Q: What surface does the binder cover on this target, ribosomal RNA large subunit methyltransferase H from a Saprospiraceae bacterium?

The target sequence is: MAFALWAIGKQKFEYLDQGIEAFSQRIRHYYRFDYQVFQQIKYRSKNLPDQIKSDEWQVIESNLKPQDLLILLDERGKEFTSVGFAEWIEKSLSTHPGKRMVFVIGGAFGFAPEAYARADQRLSLSRMTYSHLLARLIFIEQLYRACTIIRGESYHNE

The starting minibinder is: SSFLFNIAVEEIEAYAEDIRGTDNPEIIETMADQIHKVVDFFAPRVNGEEREVLYEYLKKLPQ

Predicted complex (target, then binder):
Amino acid sequence: MAFALWAIGKQKFEYLDQGIEAFSQRIRHYYRFDYQVFQQIKYRSKNLPDQIKSDEWQVIESNLKPQDLLILLDERGKEFTSVGFAEWIEKSLSTHPGKRMVFVIGGAFGFAPEAYARADQRLSLSRMTYSHLLARLIFIEQLYRACTIIRGESYHNE
Amino acid sequence: SSFLFNIAVEEIEAYAEDIRGTDNPEIIETMADQIHKVVDFFAPRVNGEEREVLYEYLKKLPQ
Repeated sequence: MAFALWAIGKQKFEYLDQGIEAFSQRIRHYYRFDYQVFQQIKYRSKNLPDQIKSDEWQVIESNLKPQDLLILLDERGKEFTSVGFAEWIEKSLSTHPGKRMVFVIGGAFGFAPEAYARADQRLSLSRMTYSHLLARLIFIEQLYRACTIIRGESYHNE
Repeated sequence: SSFLFNIAVEEIEAYAEDIRGTDNPEIIETMADQIHKVVDFFAPRVNGEEREVLYEYLKKLPQ
């Protein structure tokens, strides 16, 4: 089974990437895991937010496989407890055997309408105020925590 | 914490670079709003000296 976290934005952040790598290695103990950042283009004077979102969606879409489950990290999505998230993942894996679960953090302008039309689910990490960069680390930690709950290991203390 | 502060600065600088790279007011406003959100999130989670650095970024925003 496989998971992916994809983000739209800038890459190569010293402190953030150290944390991400640590949790990515821990997840890979249980499942295949793909972390990618799709490099944000340099914004031009003539760029429009709707076109930026559409261009970003084209990058996401070109990397998706038809069988992928697409989950958008969106503040209006479903919120879960750590246990609830683990249960939801475990059920999704059981219901959709052999599919990759692809979680996406969008850019600063959010997602294009086409992304919402294609998405299989929307997930909220928290109420509102997390940074786009910190969201990468928070999600990866929460995914690792879900892995340990699914496997009955002691990282999560409920 | 130095870790949380360093993440905040990395993100703020990325948005500040976007602001410096354009004269499009919609992009500038969006990036400035993102910087406000980052400062609001990290300021209560860092020490006083670090917090003052974050607030200095807000003073430098356009408008």

A: Two binder helices and their connecting loop lie across a patch that includes the target's Phe13, Tyr15, Leu133 and Leu134, bordered by Lys10, Tyr43, Phe109 and His132. All structures and changes in binding described here are computed, with none measured. Each step modifies the incumbent, the best design so far, and is compared with it.

Q: What happens when the binder's threonine 30 goes to valine?

A: The modelled interaction is essentially unchanged, and the starting design remains the incumbent. Both side chains rest against the target's Ala108 and Phe109, suggesting that threonine's hydroxyl is dispensable on this nonpolar surface.

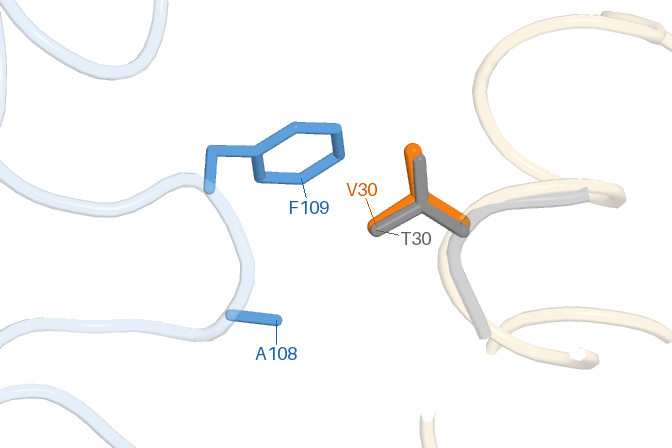
Threonine 30 to valine beside target Ala108 and Phe109, with the old side chain gray, the new one orange and target residues blue. The close-ups each come from a single predicted structure, whose polar contacts are dashed; the discussion ignores those that don't recur across predictions.

Q: And aspartate 18 to arginine, in the first helix?

A: The modelled interaction gets weaker, so aspartate stays. Arginine still reaches the target's Gln40 and Tyr43, but the salt bridge to target Lys10 disappears, as does the one from binder Glu17. A positive charge beside that lysine is probably unwelcome.

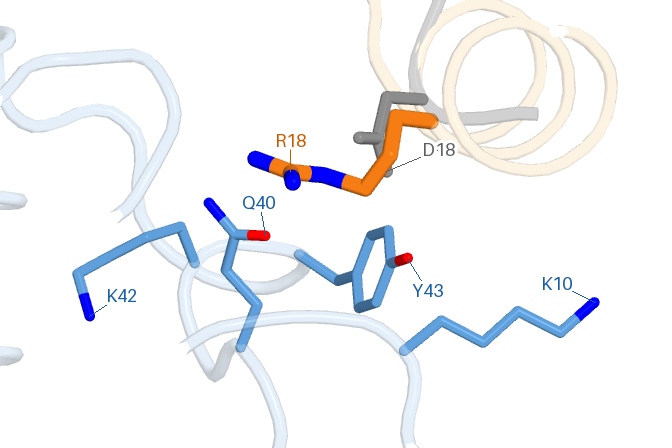
Aspartate 18 to arginine, with target Lys10, Gln40, Lys42 and Tyr43.

Q: What about glutamate 17 to aspartate?

A: The prediction hardly moves, and the incumbent stands. The shorter acid loses the salt bridge to target Lys10 and finds no lasting replacement, so this bridge appears to contribute little.

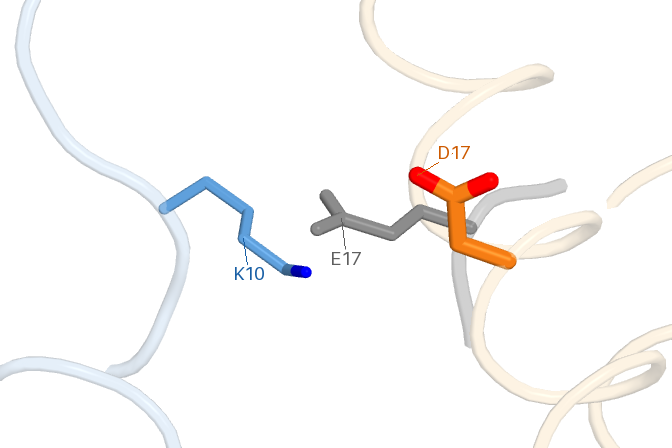
Glutamate 17 to aspartate, with target Lys10.

Q: Suppose aspartate 18 goes to glutamine and glutamine 34 to tyrosine.

A: Together they weaken the modelled interaction, and neither is kept. Gln18 gives up the salt bridge to target Lys10 and hydrogen-bonds to the backbone of target Ile41 and Tyr43. Tyr34, in the second helix, trades a hydrogen bond with target His132 for one with the Ala108 backbone. Either mutation could be responsible.

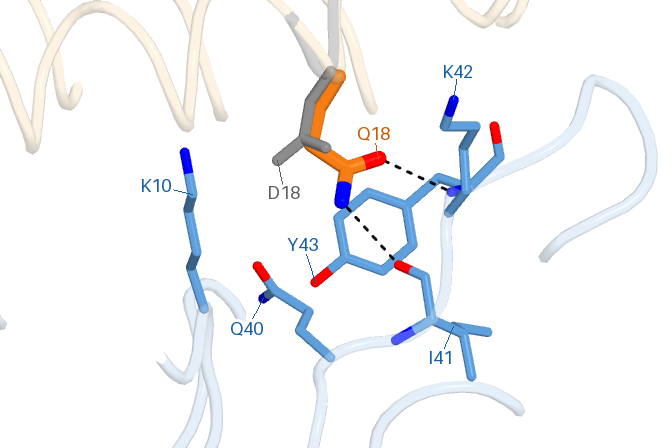
Aspartate 18 to glutamine, with target Lys10, Gln40, Ile41, Lys42 and Tyr43.

Q: How does asparagine 6 to methionine fare?

A: Predicted binding stays level, so asparagine remains. Methionine lies against the target's Tyr15 just as asparagine does, and its greasier side chain finds no additional partner.

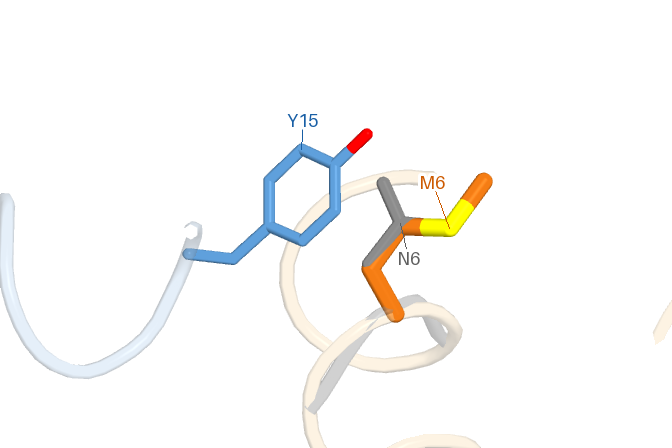
Asparagine 6 to methionine, with target Tyr15.

Q: What does alanine 14 to isoleucine do?

A: It leaves the modelled interaction about where it is, and is not adopted. Isoleucine adds contact with target Phe13, but target Lys10 loses its hydrogen bond to this position's backbone and its salt bridges to binder Glu17 and Asp18. The gain and the losses may cancel.

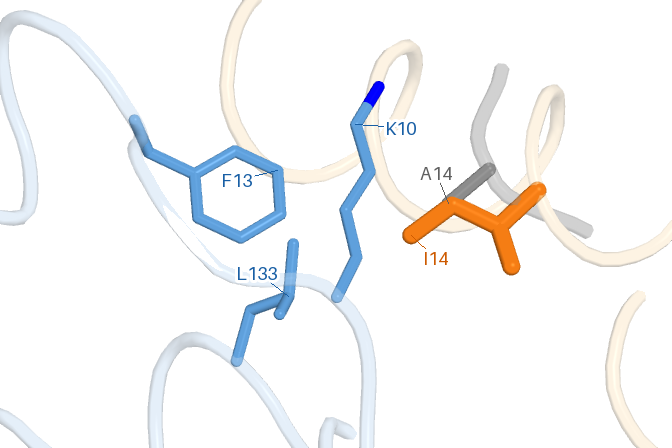
Alanine 14 to isoleucine, with target Lys10, Phe13 and Leu133.

Q: And phenylalanine 41 to valine, in the second helix?

A: There is no appreciable predicted change, and phenylalanine stays. Valine keeps contact with the target's Thr129 and Tyr130 while falling short of Leu134. The large ring seems optional here.

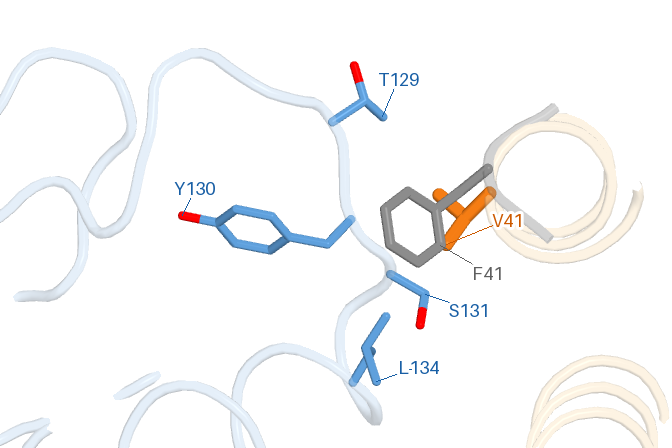
Phenylalanine 41 to valine, with target Thr129, Tyr130, Ser131 and Leu134.

Q: What comes of asparagine 6 to methionine combined with glutamate 11 to lysine?

A: The modelled interaction gets much weaker, and the pair is dropped. The binder has no reliable placement, so new contacts cannot be described. Methionine 6 alone is neutral, which points to the lysine. It replaces a glutamate that hydrogen-bonds to target Ser131 and the backbone of His132 and Leu133, at the start of a helix, where positive charge is generally unfavorable.

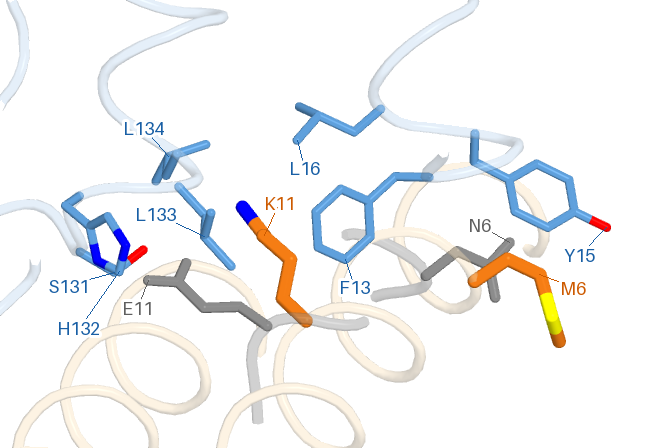
Glutamate 11 to lysine and asparagine 6 to methionine, with target Phe13, Tyr15, Leu16 and Ser131 through Leu134.

Q: What about glutamate 10 to arginine?

A: The modelled interaction gets stronger, making this the new incumbent. Arginine keeps the contact with target Phe13 and hydrogen-bonds to the backbone of target Lys12, in place of glutamate's bonds to the Glu14 and Tyr15 backbone. Binder Leu4 also comes against target Leu134. Removing a negative charge near the target's Glu14 may be part of the benefit.

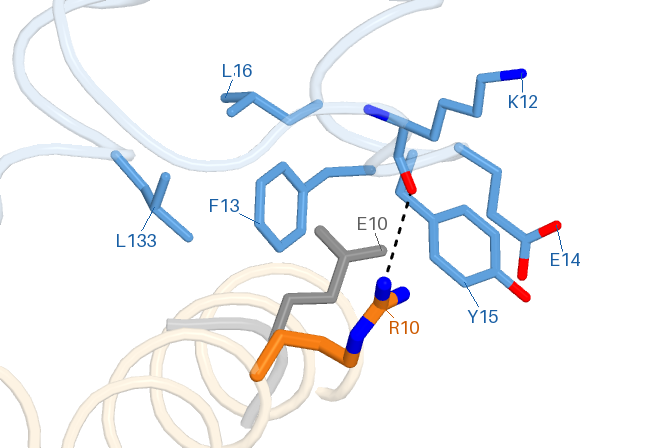
Glutamate 10 to arginine, with target Lys12 through Leu16 and Leu133.

Q: With Arg10 in place, how does glutamate 11 to aspartate turn out?

A: Predicted binding weakens sharply, so glutamate stays. Aspartate still meets target Ser131 and Leu133 but loses the hydrogen bond to the His132 backbone, and binder Phe3 and Leu4 slip off target Leu16 and Leu134. The shorter acid may hold its charge near nonpolar surface with too few partners.

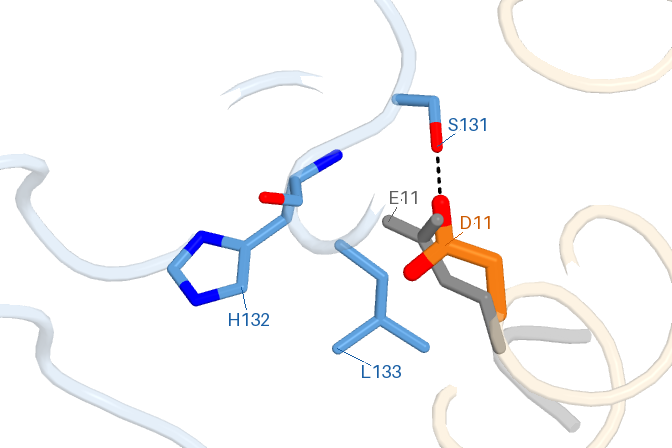
Glutamate 11 to aspartate, with target Ser131, His132 and Leu133.

Q: And glutamate 11 to leucine?

A: This strengthens the modelled interaction, and Leu11 joins Arg10 in the incumbent. Glutamate's hydrogen bonds are gone, and leucine nestles among the target's Phe13, Leu133 and Leu134. Binder Ile7 also gains target Tyr15 and Leu16. Covering this hydrophobic cluster is apparently worth more than satisfying the polar groups beside it.

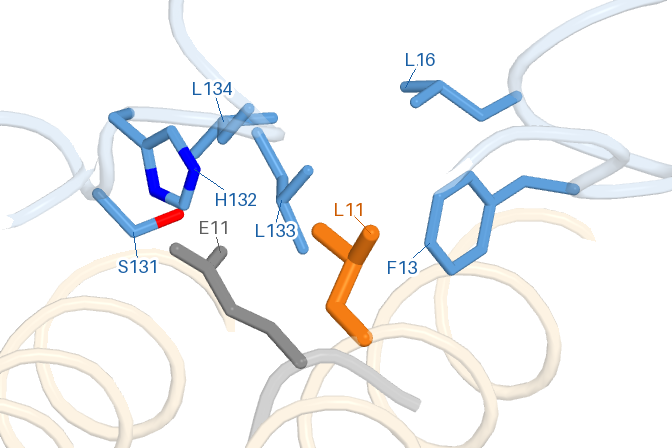
Glutamate 11 to leucine, with target Phe13, Leu16 and Ser131 through Leu134.

Q: What follows from isoleucine 7 to lysine together with phenylalanine 41 to leucine?

A: A far weaker modelled interaction follows, and both are discarded. Lys7 keeps target Tyr15 but loses Leu16, while Leu41 keeps target Tyr130 and Leu134 but loses Ile138. Binder Phe3 and Asn6 also leave target Tyr15. Since valine is tolerated at 41 in an earlier design, the charge at 7 is the likelier cause, though this step cannot separate them.

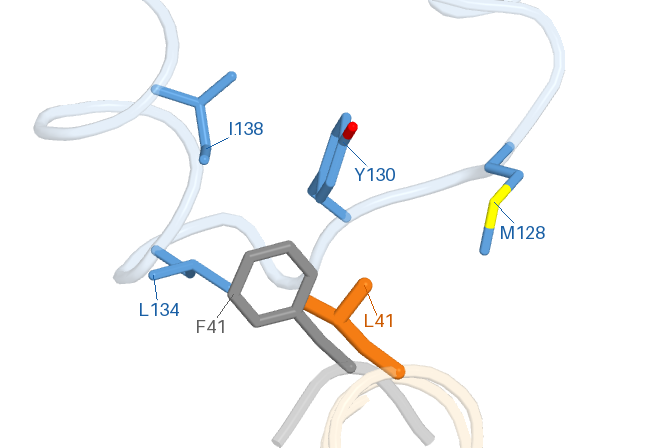
Phenylalanine 41 to leucine, with target Met128, Tyr130, Leu134 and Ile138.

Q: How about threonine 30 to serine?

A: The modelled interaction gets weaker, so threonine is retained. Serine still touches target Phe109, but exchanges packing against Ala108 for a hydrogen bond to its backbone. Given that valine is tolerated, the useful feature is probably a branched side chain with a methyl group to fill the space.

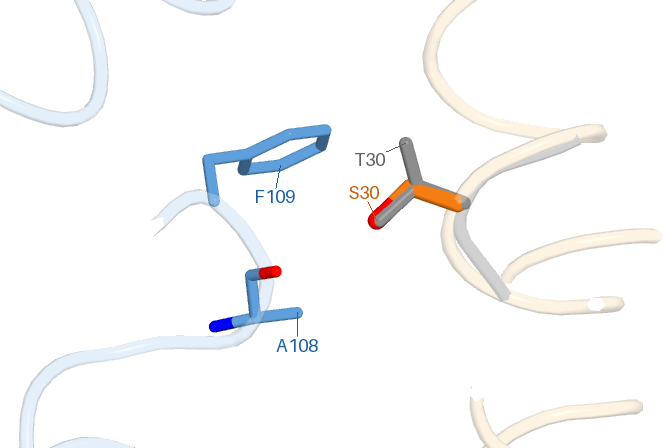
Threonine 30 to serine, with target Ala108 and Phe109.

Q: What is the effect of glutamine 34 to alanine?

A: It greatly weakens the modelled interaction, and the incumbent holds. Glutamine lies against target Ala108 and Ser131 and hydrogen-bonds to the His132 backbone, whereas alanine only grazes Ser131. The binder's loop also loses some contact with target Ser45. This position seems to need both reach and a polar tip.

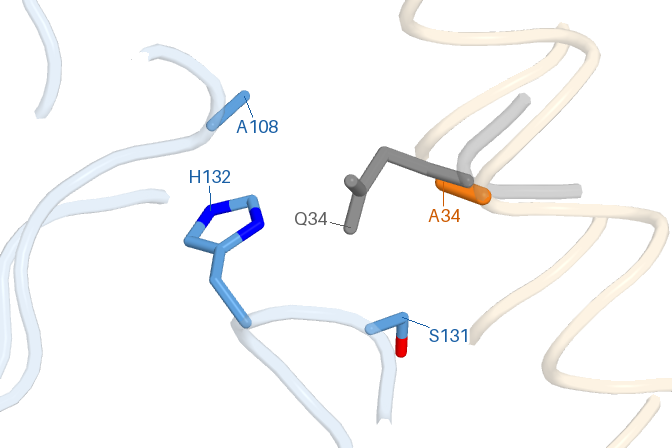
Glutamine 34 to alanine, with target Ala108, Ser131 and His132.

Q: And leucine 11 to phenylalanine?

A: The modelled interaction becomes much weaker, so leucine stays. The ring keeps leucine's three partners and adds target Leu16, but binder Ile7 loses its own contact with Leu16. The binder's Tyr15 also loses a hydrogen bond to the target's His132 backbone. The ring is plausibly too bulky and displaces its neighbors.

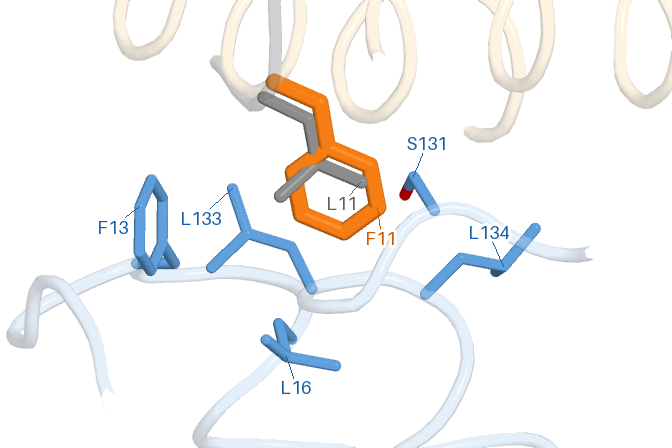
Leucine 11 to phenylalanine, with target Phe13, Leu16, Ser131, Leu133 and Leu134.

Q: What about isoleucine 7 to methionine along with glutamine 34 to glutamate?

A: The modelled interaction gets stronger, and both enter the incumbent. Met7 keeps target Tyr15 and Leu16 and extends to Leu137. Glu34 preserves glutamine's contacts and adds a hydrogen bond to the side chain of target His132. Longer hydrophobic reach and an acid beside a histidine could each help, but neither mutation appears alone, so the credit cannot be divided.

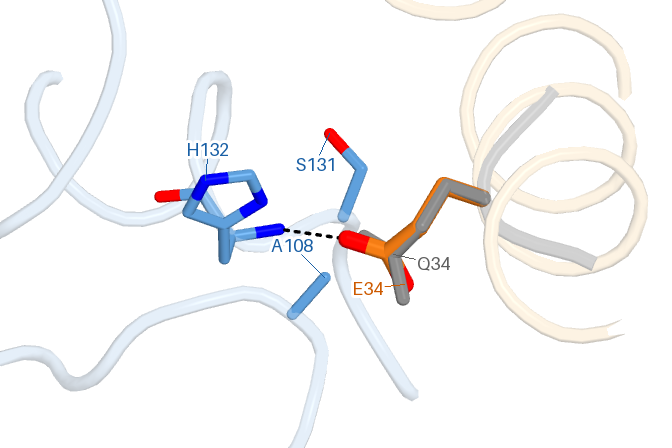
Glutamine 34 to glutamate, with target Ala108, Ser131 and His132.

Q: What does glycine 21 to glutamate do, at the end of the first helix?

A: Predicted binding is much the same, and glycine remains. Glycine only brushes target Tyr43, and glutamate only brushes target Lys42, so the position appears peripheral.

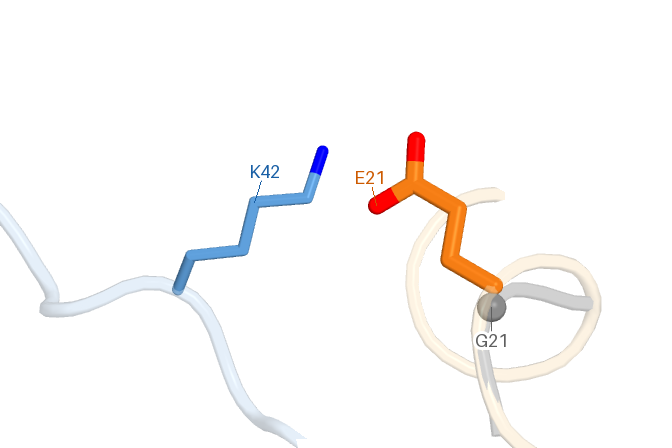
Glycine 21 to glutamate, with target Lys42.

Q: And aspartate 18 to leucine?

A: The modelled interaction gets far weaker, and aspartate is kept. The binder again has no dependable placement to inspect. Leucine can form neither the salt bridge to target Lys10 nor the hydrogen bond to Gln40. That may explain it, although the bridge alone is lost without net cost in the isoleucine 14 variant.

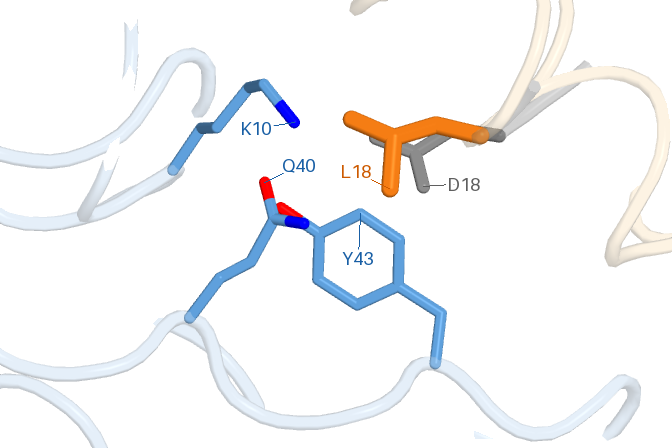
Aspartate 18 to leucine, with target Lys10, Gln40 and Tyr43.

Q: Which design comes out best overall?

A: The one carrying Met7, Arg10, Leu11 and Glu34. Its modelled interaction is much stronger than that of the start, and its interface is confidently predicted.

Its sequence is: SSFLFNMAVRLIEAYAEDIRGTDNPEIIETMADEIHKVVDFFAPRVNGEEREVLYEYLKKLPQ

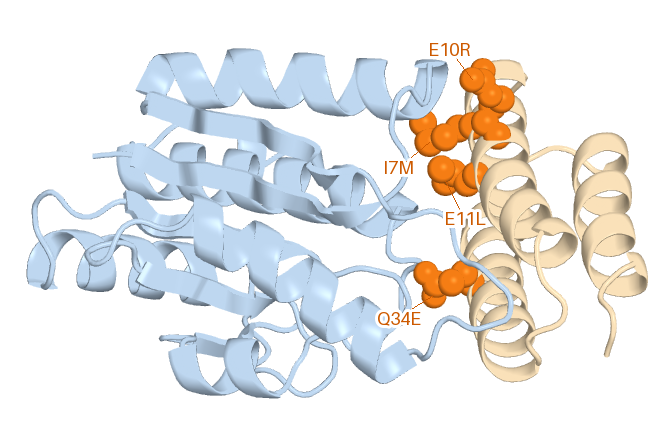
The final complex, with the target pale blue, the binder pale orange and side chains that differ from the start as orange spheres.

Q: What does this target want from a binder?

A: The predictions favor a hydrophobic center of the right size. Leucine at binder position 11 fits among target Phe13, Leu133 and Leu134, with methionine at 7 covering target Tyr15, Leu16 and Leu137. Threonine or valine at 30 suits target Ala108 and Phe109.

Around that center, they favor matched polar groups. Arginine at 10 forms a salt bridge with target Glu14 in the final model, aspartate at 18 meets target Lys10 and Gln40, and glutamate or glutamine at 34 reaches target His132. Positions 6, 14, 17, 21 and 41 each tolerate the single mutation tried there.

The predictions argue against aspartate or phenylalanine at 11, arginine or leucine at 18, serine at 30 and alanine at 34. Lysine at 7 or 11 also looks best avoided, although that evidence comes from paired mutations.